Biochemist: The target is a GntR family transcriptional regulator from the Terrabacteria group.

Target sequence: MIQISYKDSRPIHEQVEDGIRRLVVSGALVPGEQLPSVRELASTLAINPNTIARAYRELEMQGYVCKVAGKGSFVSEGVPDDHQRITDLRSAFDEIATELLYLGIDLAALKKQLDKLACAMGGEGQND

Starting binder: DNEEDEEIIEALEMAFEKLVEALKKLRRKSKGSKEAKKLRRKLIILAIQLMVKMEQAMEESQQQ

The structures and outcomes we discuss are all computed predictions, untested by experiment.

What does aspartate in place of the binder's Glu59 do?

Structural biologist: It ranks about the same, so the starting design remains our reference, the best so far. In helix 2, Glu59 only grazes target Asp8 and Gln15, and the shorter aspartate grazes Ser9 and Arg10 instead. The pose shifts and binder Glu13 gains a salt bridge to target Arg22, with no net benefit.

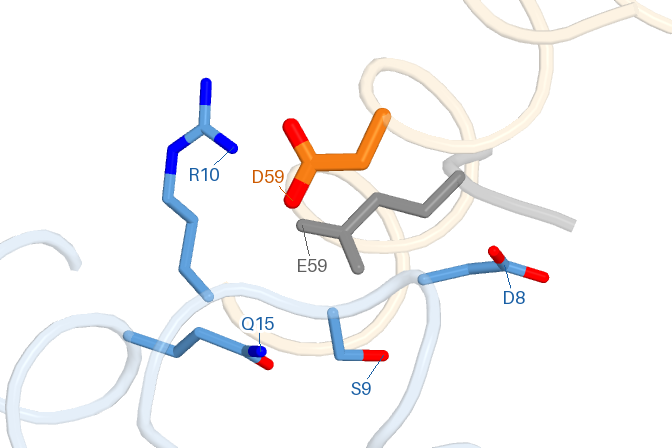
Aspartate (orange) in place of Glu59 (gray), with target Asp8, Ser9, Arg10 and Gln15 in blue. The close-ups each come from a single predicted structure, whose polar contacts are dashed; the text counts only contacts that most of the models share.

Biochemist: And alanine in place of Val20, in helix 1?

Structural biologist: Predicted binding hardly changes, and valine stays. Both side chains merely brush target Leu23, Ser26 and Ala28, so trimming the valine probably gives up little buried surface.

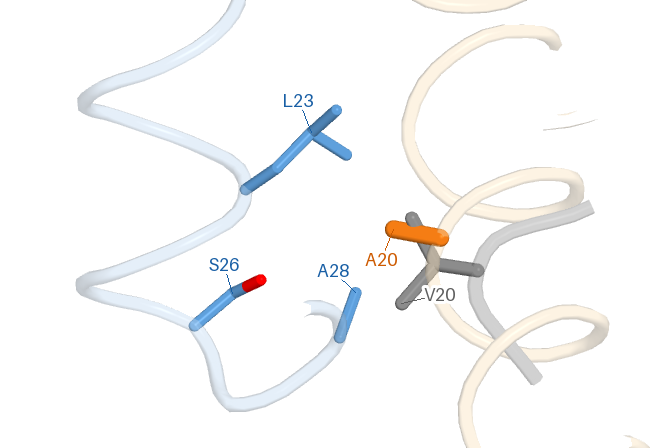
Alanine in place of Val20, with target Leu23, Ser26 and Ala28.

Biochemist: What about isoleucine in place of the binder's own Leu23?

Structural biologist: That ranks better and becomes the reference. Either helix 1 side chain rests against target Ala28, while far away binder Glu59 gains a hydrogen bond to the backbone of target Arg10. Isoleucine branches closer to the main chain and may seat the helices differently, but the local contacts don't explain the gain.

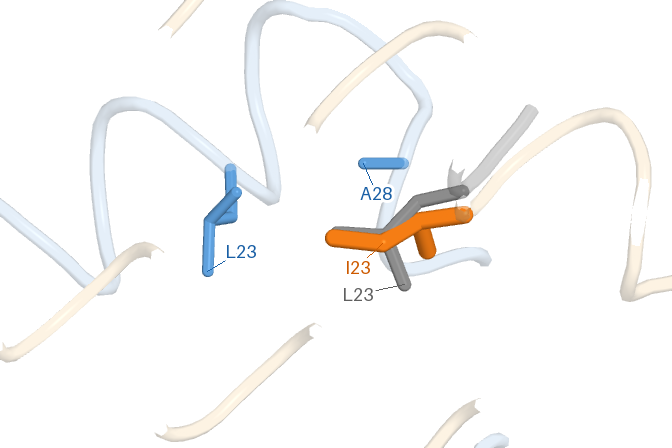
Isoleucine in place of binder Leu23, with target Leu23 and Ala28.

Biochemist: How does alanine in place of Arg40 fare?

Structural biologist: It is expected to be a weaker binder, so arginine stays. From helix 2, Arg40 donates a hydrogen bond to the backbone of target Ala28 and forms a salt bridge with target Glu33. Its long, positively charged side chain suits these loop residues. Alanine has neither the reach nor the charge, and losing both interactions is the likely cost.

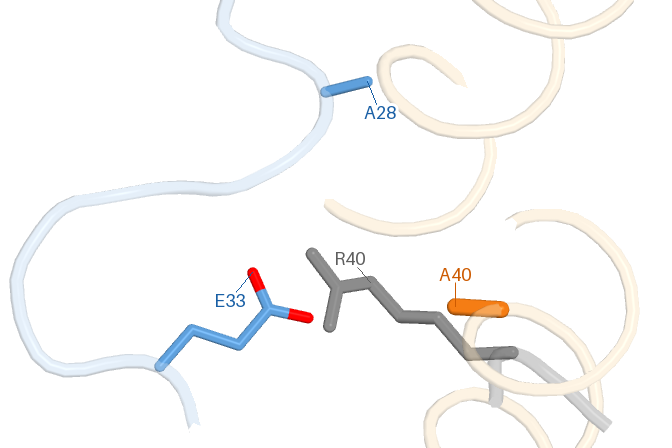
Alanine in place of Arg40, with target Ala28 and Glu33.

Biochemist: Suppose tyrosine goes in place of both Arg41 and Glu59.

Structural biologist: The ranking is essentially level, and neither is kept. Arg41, in helix 2, lies against target Pro36 and hydrogen-bonds to the backbone of Leu35. Tyr41 lies against target Pro36 and Glu40, hydrogen-bonding to Glu40 and the Ser37 backbone. Binder Tyr59 still meets target Ser9 but gives up the glutamate's contacts with Arg10. Gains and losses may cancel, or neither may matter much.

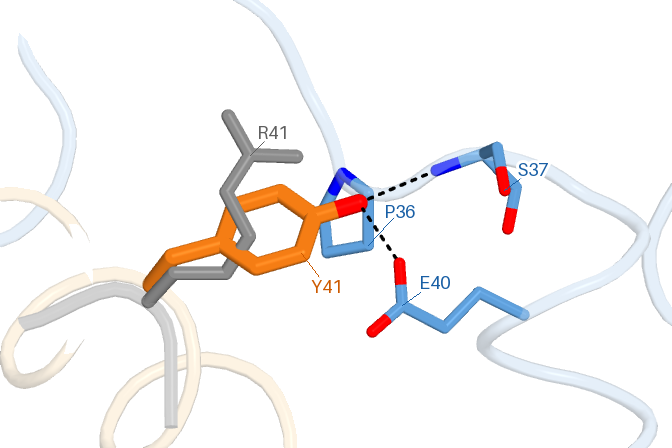
Tyrosine in place of Arg41, with target Pro36, Ser37 and Glu40, and the old binder laid onto the new pose.

Biochemist: What comes of proline in place of Ala47 and arginine in place of Gln62?

Structural biologist: The pair is predicted to diminish binding and is dropped. Pro47 touches target Leu23 as alanine does, and position 62 only skims the target either way. Elsewhere, binder Phe16 loses target Leu23, binder Val52 loses target Gln15, and Arg40 loses its hydrogen bond to target Ala28. Proline lacks the amide hydrogen a helix needs, so I suspect it distorts helix 2, though this step doesn't isolate it.

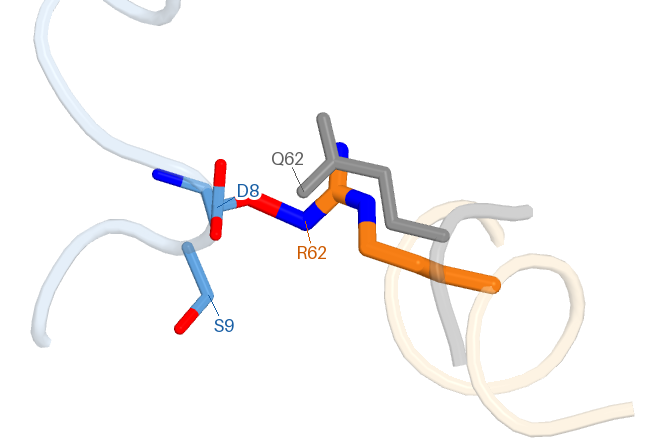
Arginine in place of Gln62, with target Asp8 and Ser9, and the old binder laid onto the new pose.

Biochemist: Take proline in place of Phe16, isoleucine in place of Arg41 and glycine in place of Ser61.

Structural biologist: Together they rank worse, and the reference stands. The Phe16 ring in helix 1 covers target Arg22 and Leu23, whereas proline makes no lasting contact. Ile41 keeps target Pro36 but cannot hydrogen-bond to Leu35, and position 61 stays off the interface. Binder Lys24 also loses target Ala28. New contacts, including a salt bridge from binder Lys42 to target Glu40, don't compensate. Trading an aromatic ring for a helix breaker is my main suspect, but all three could contribute.

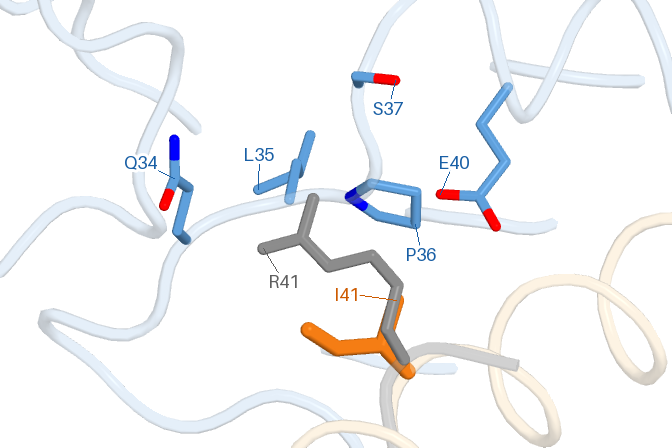
Isoleucine in place of Arg41, with target Leu35, Pro36 and Glu40.

Biochemist: How about glutamine in place of Glu59, alanine in place of Gln62 and asparagine in place of Gln63?

Structural biologist: Expected binding is much the same, so none carries forward. Gln59 only skims target Ser9 and Arg10, without the glutamate's backbone hydrogen bond, and binder positions 62 and 63 lose their faint contacts. This end of helix 2 seems tolerant.

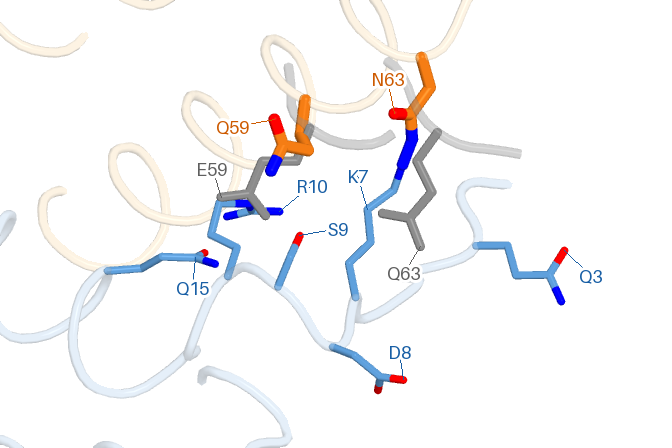
Glutamine in place of Glu59 and asparagine in place of Gln63, with target Asp8, Ser9 and Arg10.

Biochemist: And histidine in place of Arg40, aspartate in place of Ala47 and leucine in place of Met54?

Structural biologist: This design ranks worse and is set aside. His40 hydrogen-bonds to target Glu33, but the salt bridge and the bond to the Ala28 backbone are gone. Asp47 keeps target Leu23 and pairs with Arg22, while Leu54 trades a faint touch on target Arg22 for contact with Ile4. The pose shifts, and binder Phe16 loses both target Arg22 and Leu23. The shorter side chain at 40 or the new charge beside a leucine could each be responsible.

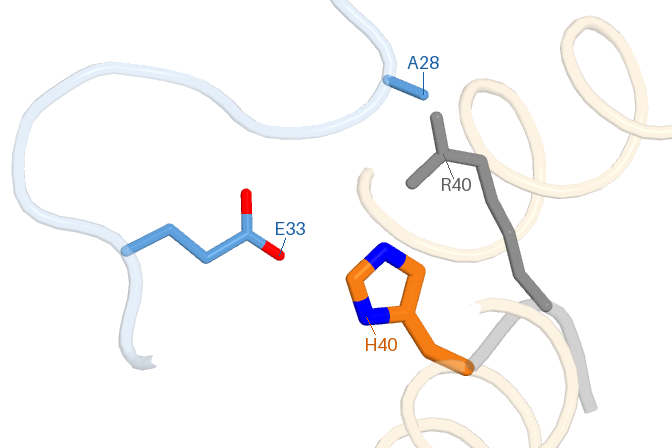
Histidine in place of Arg40, with target Ala28 and Glu33.

Biochemist: What if alanine in place of Arg40 comes with glutamine in place of Glu59 and asparagine in place of Gln63?

Structural biologist: A weaker binder is expected, leaving the reference unchanged. Ala40 again lets go of target Ala28 and Glu33, and Gln59 loosens from target Ser9 and Arg10, although Asn63 meets target Tyr6. Since alanine at 40 ranks worse on its own, it is the likeliest cause.

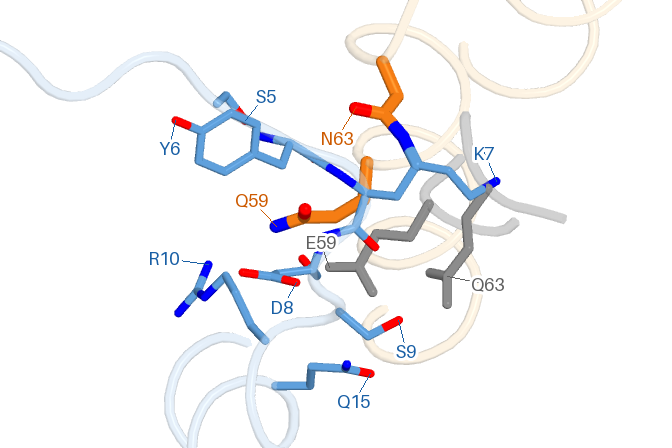
Glutamine in place of Glu59 and asparagine in place of Gln63, with target Tyr6, Ser9 and Arg10.

Biochemist: What happens with proline in place of Glu17 and glutamine in place of Ile48?

Structural biologist: That ranks far worse and is discarded. In the reference, binder Glu17 forms a salt bridge with target Arg22, and Ile48 nestles among target Ile20, Leu23 and Leu41. The variant cannot be placed reliably, so its contacts are unknown. A polar amide would suit that hydrophobic patch poorly, and proline could disrupt helix 1, but I can't separate the two.

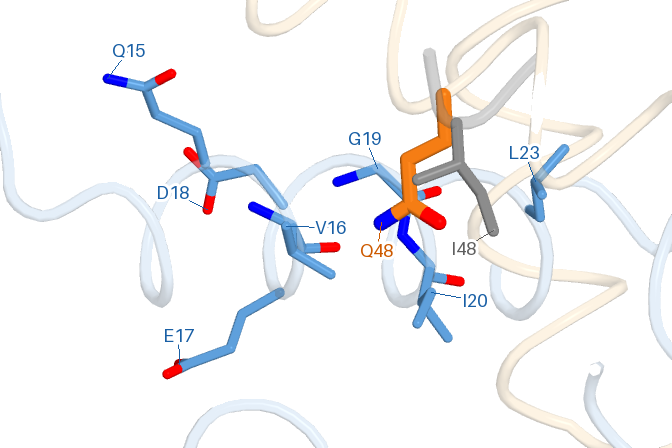
Glutamine in place of Ile48, with target Val16, Gly19, Ile20 and Leu23, and the variant laid onto the earlier design's pose.

Biochemist: And asparagine in place of Lys31, with glutamate in place of Met51?

Structural biologist: These are predicted to boost binding, and both enter the reference. Position 31, in the binder's loop, stays clear of the target. In helix 2, Met51 lies against target Gly19 and Arg22. Glu51 lies against target Asp18 and Gly19 and forms a salt bridge with Arg22. That attraction plausibly outweighs repulsion from Asp18, although neither replacement is seen alone.

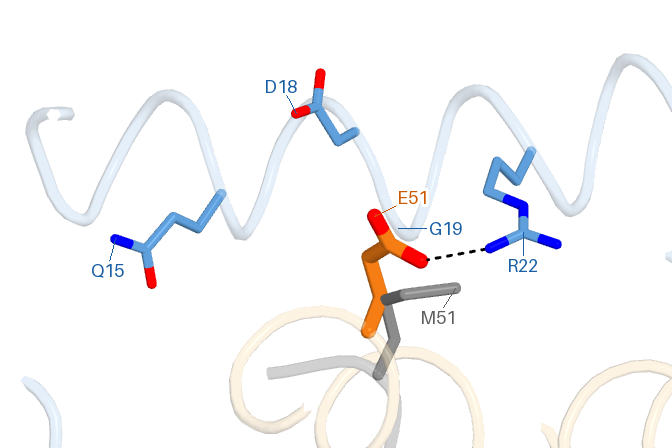
Glutamate in place of Met51, with target Gln15, Asp18, Gly19 and Arg22.

Biochemist: What about leucine in place of Arg41 and aspartate in place of Glu60?

Structural biologist: The ranking barely moves, and neither is adopted. In this reference Arg41 pairs with target Glu40, while leucine leans on target Pro36 instead. Position 60 doesn't engage the target with either acid. Position 41 seems to accept either charged or hydrophobic contact.

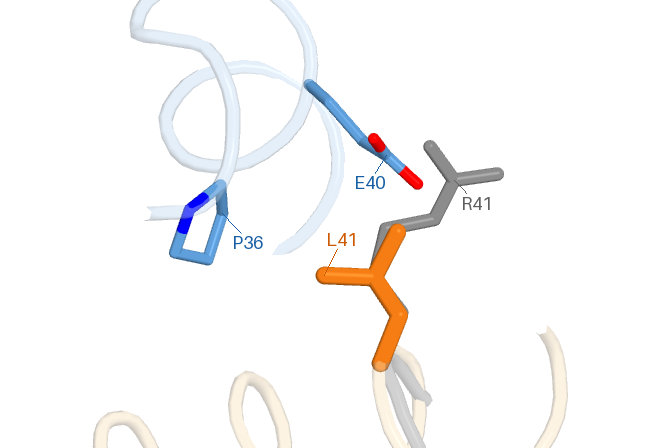
Leucine in place of Arg41, with target Pro36 and Glu40, and the old binder laid onto the new pose.

Biochemist: Consider proline in place of Ile44, serine in place of Glu51 and tyrosine in place of Gln63.

Structural biologist: This is expected to be a far weaker binder, so the reference holds. Ile44 spans target Leu29 and Pro36, but proline keeps only Leu29. Ser51 loses the salt bridge to target Arg22, as does binder Glu13, and binder Lys24 and Arg40 lose contacts with target Ala28. Tyr63 reaches target Tyr6 and binder Arg27 pairs with target Glu33, without rescuing it. A disturbed helix 2 and the lost charge pairs may both contribute.

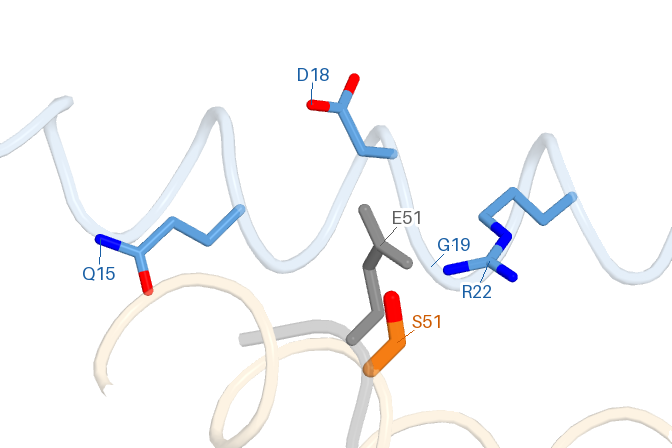
Serine in place of Glu51, with target Gln15, Asp18, Gly19 and Arg22.

Biochemist: How does isoleucine in place of Ala22 do?

Structural biologist: It ranks about level, and alanine stays. Neither residue at this helix 1 position makes lasting contact with the target, so the added bulk apparently offers the interface nothing.

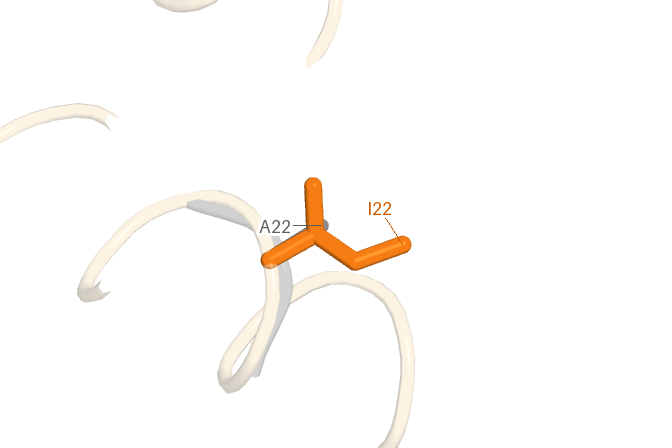
Isoleucine in place of Ala22, with the old binder laid onto the new pose and no target residue near enough to draw.

Biochemist: And aspartate in place of Glu51, with alanine in place of Val52?

Structural biologist: They are predicted to diminish binding sharply, and neither is kept. Asp51 retains the salt bridge to target Arg22 and hydrogen-bonds to the Gly19 backbone, but no longer lies against Asp18. Val52 fits against target Gln15 and Val16, whereas alanine scarcely reaches Gln15. Lost hydrophobic packing, the acid's shorter reach or both may explain it. Keeping the salt bridge is evidently not enough.

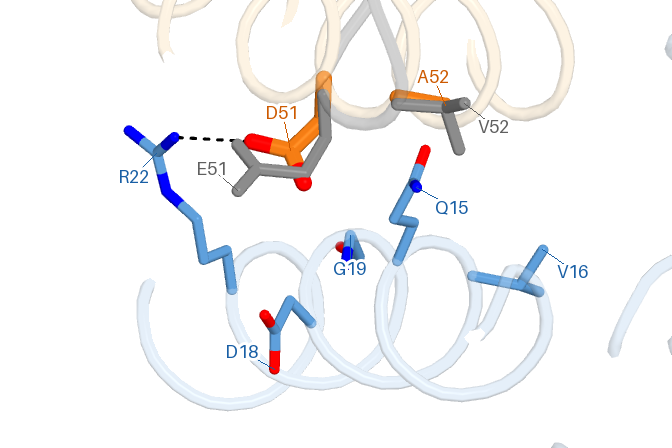
Aspartate in place of Glu51 and alanine in place of Val52, with target Gln15, Val16, Gly19 and Arg22.

Biochemist: What about glutamine in place of each of Glu17, Glu55 and Glu59?

Structural biologist: That ranks better and becomes the reference. Glu55 pairs with target Arg10 but sits close to the like-charged Asp18. Gln55 gives up that salt bridge, stays against target Gln15 and hydrogen-bonds to Asp18. Gln59 loses target Asp8 but adds a hydrogen bond to its contact with Ser9, and position 17 goes from no stable contact to grazing target Arg22. Less repulsion near the target's aspartates is a reasonable inference, though the three share the credit.

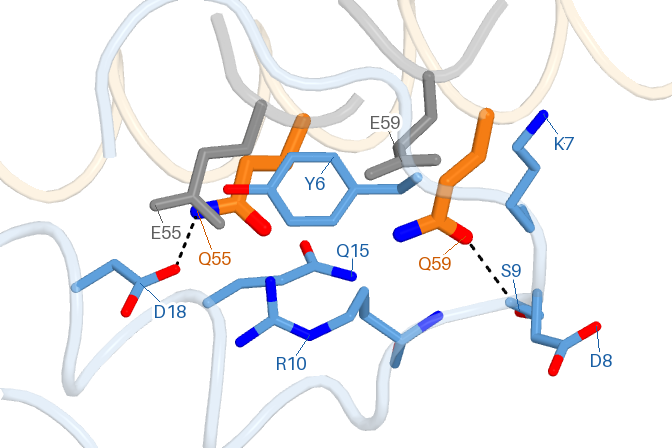
Glutamine in place of Glu55 and Glu59, with target Asp8, Ser9, Arg10, Gln15 and Asp18.

Biochemist: Which design is best overall?

Structural biologist: This latest reference, which ranks far better than the start and has a confidently predicted interface. It carries Gln17, Ile23, Asn31, Glu51, Gln55 and Gln59.

Final binder: DNEEDEEIIEALEMAFQKLVEAIKKLRRKSNGSKEAKKLRRKLIILAIQLEVKMQQAMQESQQQ

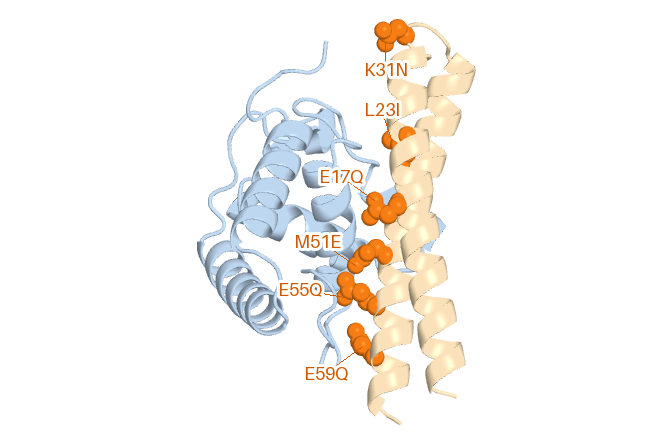
The whole final complex, with the target pale blue, the binder pale orange and the side chains that differ from the start as orange spheres.

Biochemist: So what does this target want from a binder?

Structural biologist: The predictions favor a hydrophobic face on helix 2. Ile44 and Ile45 flank target Pro36, Ala47 meets target Leu23, Ile48 sits among target Ile20, Leu23 and Leu41, and Val52 covers target Gln15 and Val16. Helix 1 adds the Phe16 ring over target Arg22 and Leu23, and Ile23, preferred to leucine, against target Ala28.

Around that face they favor matched polar groups: arginine at 40 for target Glu33 and the Ala28 backbone, glutamates at 13 and 51 for target Arg22, and neutral amides at 55 and 59 near target Asp18 and Ser9. Only the preferences at 23 and 40 rest on single replacements; the others are inferred from combined steps or modelled contacts.

Binder positions 20, 22 and 41 and the tail of helix 2 appear more forgiving. The predictions argue against prolines within the helices, removing Arg40, putting polar side chains at 47 or 48, and shortening 51 and 52 together.